Researcher: The target is an ANTAR domain-containing protein from Nocardioides: MSGTPPPPGGPAEPTDALRDEVAHLHEAVRSQRDIGMAIGLLSARYSCSTEQAWRTMLRVSQDSNTKVRTVARILVATHDGSADAADAAVLATFVDHLPPSGWPTGPWTEEDLAP

The starting nanobody is: QLQLQESGPGLVKPSETLSLTCTVSGGSITTGFDFWSWIRQPPGKGLEWIGHIFGGLSTKYNPSLENRVTISVDTSKNQFSLKLSSVTAADTAVYYCARIILRGDGRPLIDYRGQGTLVTVSS

Predicted complex (target, then binder):
């Protein structure tokens, strides 16, 4: 029975380095998928270009101090009904950017709500 | 088929809290990019937006009322509720719950609403 301790992990241990790189690549792929899905959902929902949807997400990321990949995940989760309470501040920031000219600063009138 | 139904007391005493619940069937109040909203119409006046909840989490209120308004959700019952504190006769109105969506031009549209419930503030 060997009692030899395992060798330390270091730059000469390519299996650990490769395992870490694969994990980072998988996270990067998931993040890009979330970003693309969020852009598509926003563009379709609000009839804006995919470029405008992207710029809106960047502004939300900036104003909420949240990485854009996290903004994207939250928007996809909101579409799916799975956003949680920790996401509320990002959603509030998103809503502030949605209707740049149409969301009322005061009470809506019957004209604003008419079909 | 999406349906919204208001419920709650129709008579509230001055200085007390008005409390209403909207029960939603045929759709989820936490799914999508919709504004689950409370609107009221005082007698002889136009519609006034009270506030909404978006995504089941993000609330926004009419600035003229925000000190007295709370909107909350009960996701297990698919309900969202309005509390309006310290009411006066000026709060007498028909209250509606509604789903509001934004059109492509950014203008709001009520695409579904309840039948409305009259709440009278009186001694």
């Amino acid at each position: 029975m060997s009692g030899t301790p395992p060798p330390p992990g270091g730059p000469a241990e390519p299996t650990d380095a490769l395992r870490d790189e694969v994990a980072h690549l998988h996270e990067a792929v998931r993040s890009q998928r979330d970003i693309g899905m969020a852009i598509g959902l926003l563009s379709a929902r609000y009839s804006c270009s995919t470029e405008q949807a992207w710029r809106t997400m960047l502004r939300v990321s900036q104003d909420s101090n949240t990485k854009v990949r996290t903004v994207a995940r939250i928007l996809v989760a909101t579409h799916d009904g799975s956003a949680d309470a920790a996401d509320a501040a990002v959603l509030a920031t998103f809503v502030d950017h949605l209707p740049p000219s149409g969301w009322p600063t005061g009470p809506w009138t019957e004209e604003d709500l008419a079909p | 088929q999406l349906q919204l139904q208001e419920s709650g007391p129709g008579l509230v005493k001055p200085s007390e809290t008005l409390s209403l619940t909207c029960t939603v069937s045929g759709g989820s109040i936490t799914t999508g990019f919709d504004f689950w909203s409370w609107i009221r119409q005082p007698p002889g006046k136009g519609l006034e937006w009270i506030g909404h909840i978006f995504g089941g989490l993000s609330t926004k209120y009419n600035p003229s009322l925000e000190n007295r308004v709370t909107i909350s959700v009960d996701t297990s019952k698919n309900q969202f509720s309005l509390k309006l504190s310290s009411v006066t006769a000026a709060d007498t109105a028909v209250y509606y719950c509604a789903r509001i969506i934004l059109r492509g031009d950014g203008r709001p549209l009520i695409d579904y609403r309840g039948q409305g419930t009259l709440v009278t503030v009186s001694s």

Modeller: All structures and binding outcomes here are computed predictions, untested by experiment.

Researcher: Numbering each chain sequentially, the first round is Gly104His in the binder's CDR3, where glycine grazes target Tyr46 and Ser47. Would binding stay the same?

Modeller: Yes, it is predicted to stay about level. Histidine rests against target Ser47 to no evident benefit. The starting design remains the reference, the best so far.

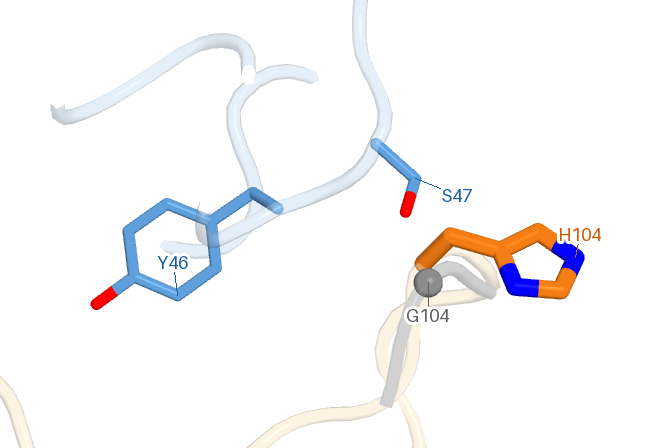
Gly104His is shown with the old residue gray, the new one orange, and target Tyr46 and Ser47 blue. In every panel, a dashed line is a polar contact in that particular model; a bond that most other predictions lack is treated as absent in the text.

Researcher: CDR3's Ile101 brushes target Arg45. Does Ile101Leu help or harm binding?

Modeller: Neither, by prediction. Leucine makes the same marginal contact, so isoleucine stays.

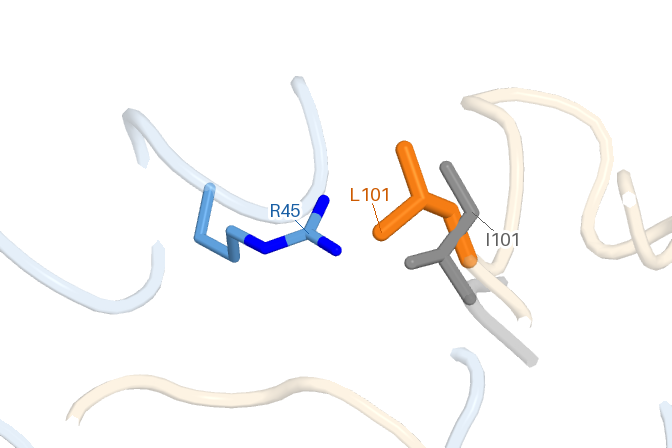
Ile101Leu is shown beside target Arg45.

Researcher: CDR3's Pro108 lies against target Trp108 and Leu113. Is Pro108Val an upgrade or a downgrade?

Modeller: A predicted upgrade, and the new reference. Valine meets target Trp103, Pro104 and Trp108. Its compact branch may suit this ring-rich surface, and removing proline may let the backbone adjust.

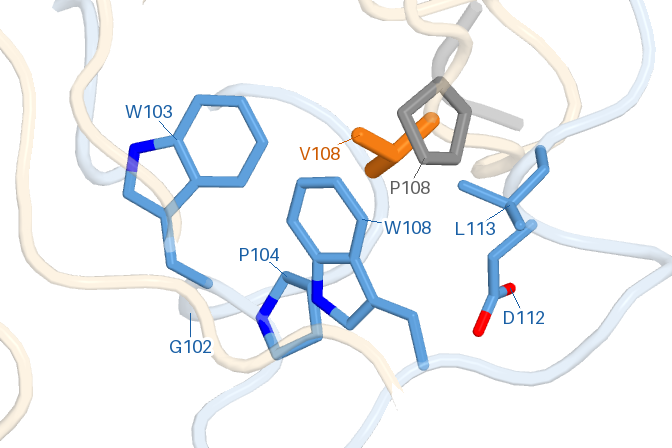
Pro108Val is shown with target Trp103, Pro104, Trp108 and Leu113.

Researcher: CDR3's Ile100 touches target Trp103 and Trp108. How does Ile100Phe affect complex formation?

Modeller: It is predicted to have little effect, so isoleucine stays. Phenylalanine touches both tryptophans too, suggesting either hydrophobic shape serves.

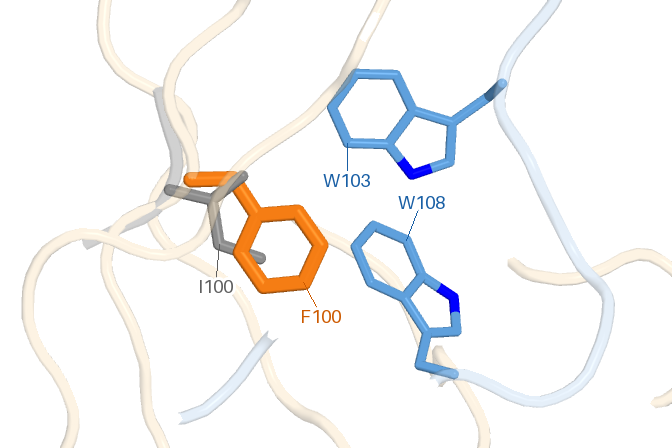
Ile100Phe appears beside target Trp103 and Trp108.

Researcher: CDR2's Phe54 sits against target Phe94 and Val95. Does Phe54Ile gain or lose affinity?

Modeller: It loses a great deal of predicted affinity. No reliable bound arrangement emerges, so I can only infer that this patch needs the ring's reach or flat face.

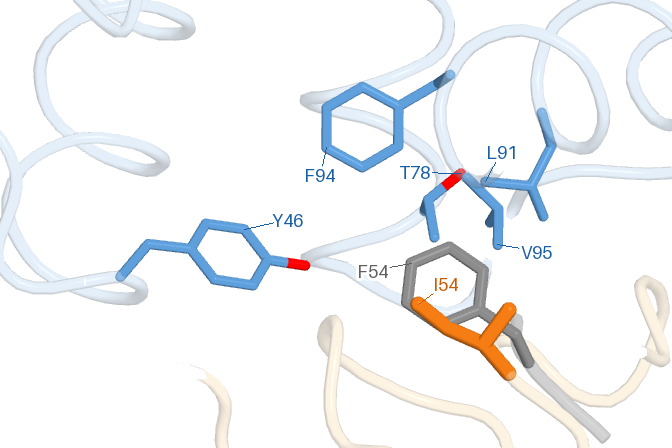
Phe54Ile is shown with target residues including Phe94 and Val95.

Researcher: CDR1's Asp34 forms a salt bridge with target Arg45. With Asp34Ser alone, would binding be unchanged?

Modeller: No, it is predicted to decrease. Serine hydrogen-bonds to that arginine, but a neutral hydroxyl probably cannot replace the attraction of opposite charges.

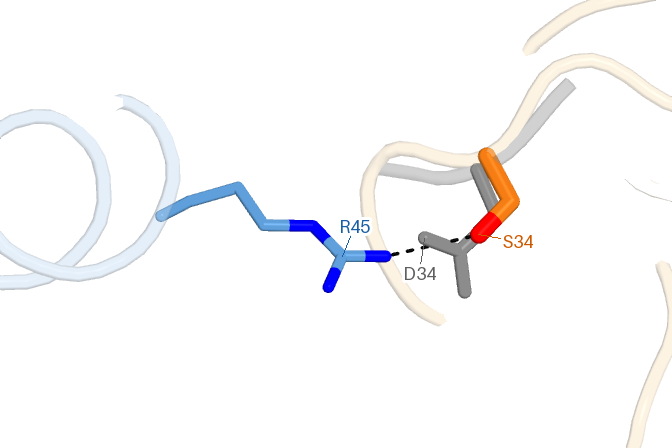
Asp34Ser appears next to target Arg45.

Researcher: CDR2's Leu57 contacts target Ala83, Asp84 and Leu91. Does Leu57Tyr help or harm?

Modeller: It harms predicted binding. Tyrosine lies along target Ala83, Asp84 and Ala85 but leaves Leu91, while binder Phe33 also loses contacts. The larger ring may shift how the binder sits.

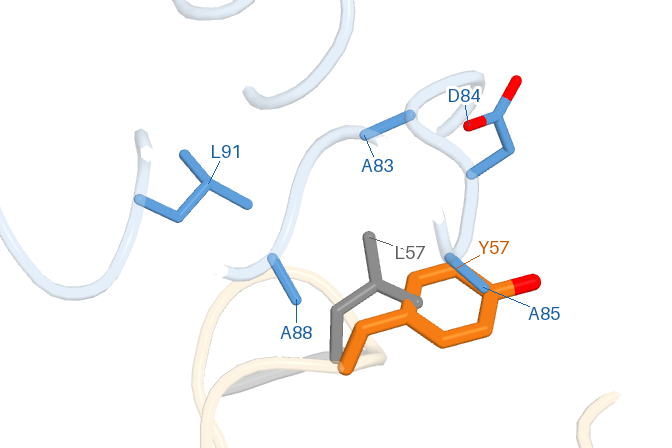
Leu57Tyr is shown with target Ala83, Asp84, Ala85 and Leu91.

Researcher: CDR2's Gly55 only skims target Thr78. Is Gly55Gln a step up or down?

Modeller: A large step down in predicted binding. The complex cannot be placed with confidence; perhaps the loop needs glycine's small size or unusual backbone angles.

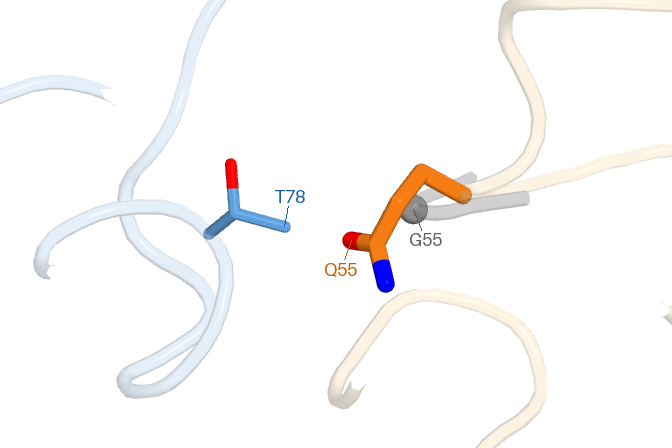
Gly55Gln is drawn beside target Thr78.

Researcher: CDR1's Phe35 nestles against target Val95, Leu98 and Trp103. What does Phe35Trp do to complex formation?

Modeller: It is predicted to disfavour it. The new ring keeps target Val95 and Leu98 but loses Trp103, and binder Gly104 loses its backbone hydrogen bond to target Tyr46. Tryptophan is probably too bulky here.

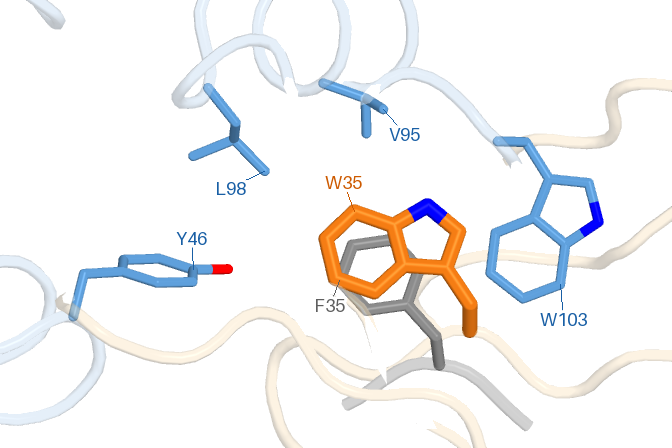
Phe35Trp appears among target Tyr46, Val95, Leu98 and Trp103.

Researcher: CDR2's Ser58 lightly touches target Leu91, Ala92 and Val95. Is affinity gained or lost with Ser58Gly?

Modeller: Predicted affinity falls sharply, with no dependable structure to inspect. Removing the side chain may loosen the loop and leave that patch uncovered.

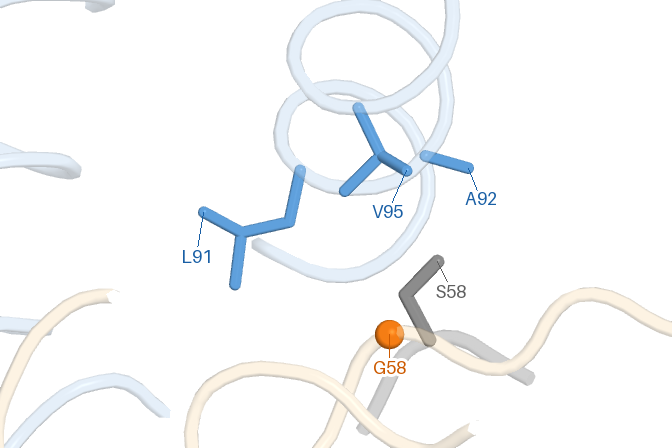
Ser58Gly is shown with target Leu91, Ala92 and Val95.

Researcher: CDR1's Phe33 contacts target Leu41, Leu42, Arg45, Tyr46, Leu75, Thr78 and His79. Would binding hold steady with Phe33Asn?

Modeller: No, it is predicted to drop steeply. No convincing complex emerges. A small polar amide probably suits this largely hydrophobic pocket poorly.

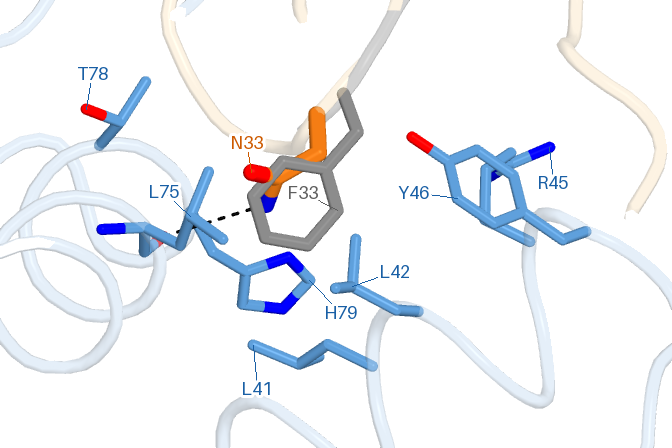
Phe33Asn is drawn with target residues including Leu41, Leu75, Thr78 and His79.

Researcher: Besides filling that pocket, binder Phe33 hydrogen-bonds through its backbone to target Tyr46. Does Phe33Leu help or harm?

Modeller: It helps predicted binding and joins Val108 in the reference. Leucine keeps that bond and touches target Leu41, Thr78 and His79, while binder Trp49 gains a backbone hydrogen bond with target Thr105. A smaller, still hydrophobic residue may let the whole interface settle better.

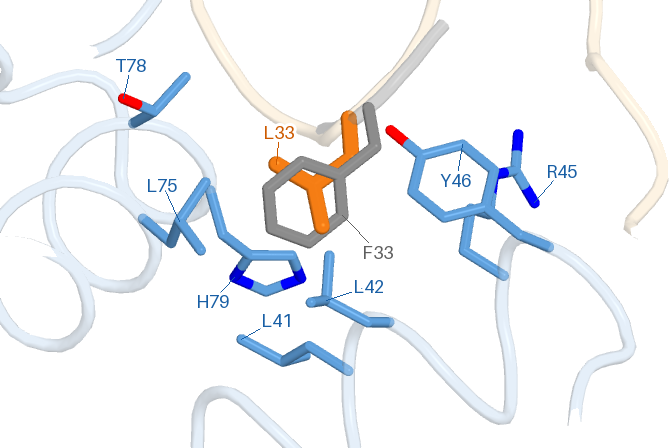
Phe33Leu is drawn with target residues including Leu41, Tyr46, Thr78 and His79.

Researcher: CDR2's Lys60 makes a salt bridge with target Asp96. Is Lys60Gln an upgrade or a downgrade?

Modeller: A sideways move in the predictions, so lysine stays. Glutamine hydrogen-bonds to target Asp96 and leans on Val95, which may offset the lost charge pair.

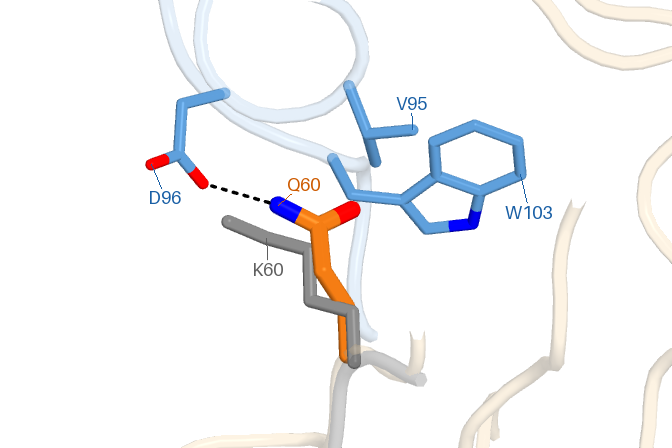
Lys60Gln appears with target Val95, Asp96 and Trp103.

Researcher: Binder Leu57 now touches target Ala83, Asp84, Ala85 and Leu91. What do you predict for complex formation with Leu57Gly?

Modeller: It is predicted to be strongly disfavoured. Glycine makes no lasting contact, and binder Ser58 loses target Leu91. Together with the tyrosine round, this suggests a medium-sized hydrophobic side chain fits best.

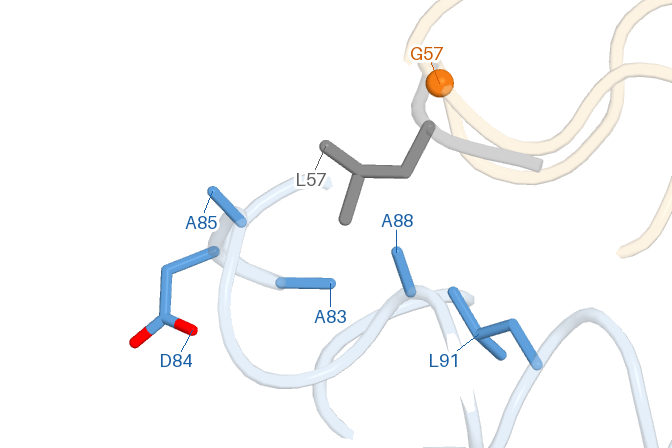
Leu57Gly is shown with target Ala83, Asp84, Ala85 and Leu91.

Researcher: Binder Val108 now rests on target Pro104 and Trp108, with backbone hydrogen bonds to Asp112 and Ala114. Does the reverse substitution, Val108Pro, gain or lose affinity?

Modeller: It is predicted to lose heavily. Proline keeps the packing but neither bond, plausibly because it lacks an amide hydrogen and constrains the backbone.

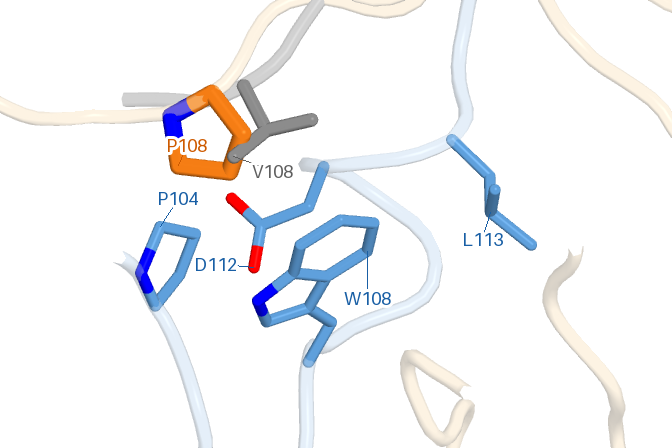
Val108Pro appears with target Pro104, Trp108, Asp112 and Leu113.

Researcher: Starting from those same valine contacts, would Val108Tyr leave binding the same?

Modeller: No, modelled binding decreases. Tyrosine instead touches target Trp103 and hydrogen-bonds to the backbone of Pro99. Accommodating its ring probably costs the backbone pairing that valine allows.

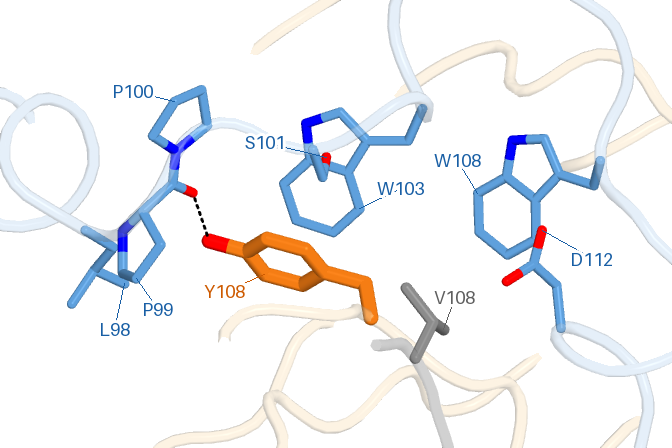
Val108Tyr is shown with target residues including Pro99, Trp103, Trp108 and Asp112.

Researcher: CDR1's Gly32 shares a backbone hydrogen bond with target His79. Does Gly32Leu help or harm?

Modeller: It badly harms predicted binding, leaving the binder's placement uncertain. Such a close backbone approach may leave no room for leucine.

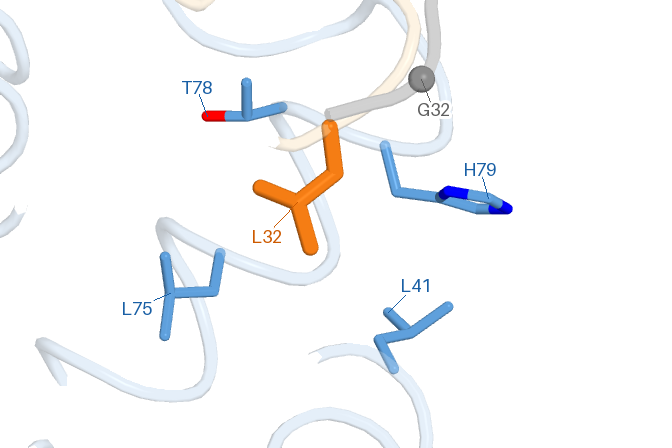
Gly32Leu is drawn with target Leu41, Leu75, Thr78 and His79.

Researcher: Binder Ser58 now sits against target Leu91. Is Ser58Val an upgrade or a downgrade?

Modeller: A predicted upgrade, and it becomes the reference. Valine covers target Leu91, Ala92 and Val95, although binder Leu57 gives up target Ala85 and Leu91. Its methyl groups likely match this nonpolar helix face better than serine's hydroxyl or glycine's bare backbone.

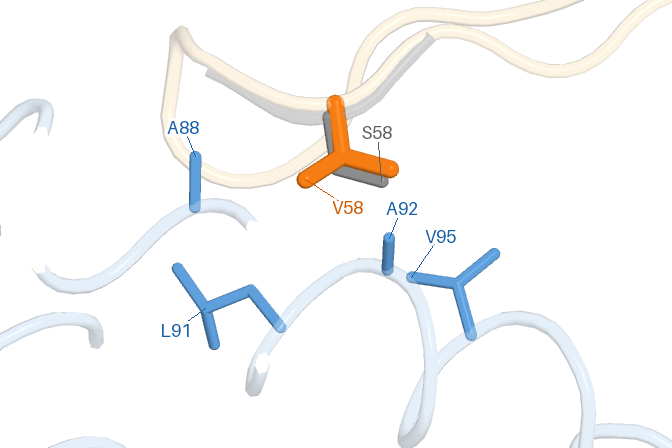
Ser58Val appears with target Ala88, Leu91, Ala92 and Val95.

Researcher: Which design ranks best overall?

Modeller: The one carrying Phe33Leu + Ser58Val + Pro108Val. It has a confidently modelled interface and is predicted to bind far better than the start. Its sequence is: QLQLQESGPGLVKPSETLSLTCTVSGGSITTGLDFWSWIRQPPGKGLEWIGHIFGGLVTKYNPSLENRVTISVDTSKNQFSLKLSSVTAADTAVYYCARIILRGDGRVLIDYRGQGTLVTVSS

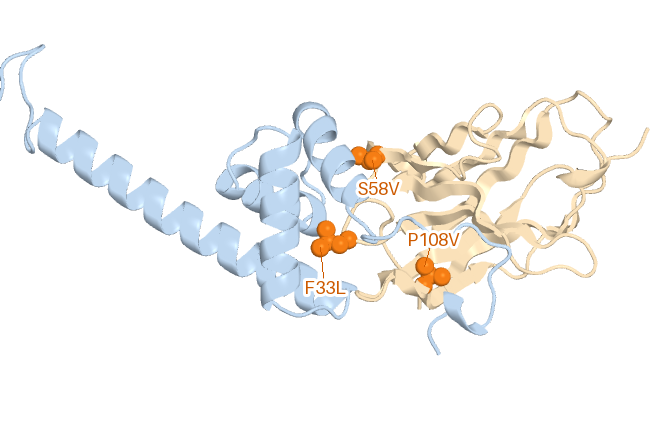
The whole complex shows the target in pale blue and the binder in pale orange, with side chains that differ from the start as orange spheres.

Researcher: What does this target want from a binder?

Modeller: The predictions favour hydrophobic side chains of well-matched size. Binder Leu33 fits against target Leu41, Thr78 and His79; binder Leu57 against target Ala83 and Asp84; and binder Val58 against the helix around target Leu91. Binder Val108 combines packing near target Trp108 with backbone hydrogen bonds. Phenylalanine is preferred at binder positions 35 and 54, both beside target Val95, and aspartate at binder position 34, opposite target Arg45.

On the binder, the predictions argue for keeping Gly32 and Gly55, and for avoiding glycine at 57 or 58, asparagine at 33, proline at 108, and oversized rings at 35, 57 or 108. Positions 60, 100, 101 and 104 tolerate the substitutions tried, with no clear predicted gain.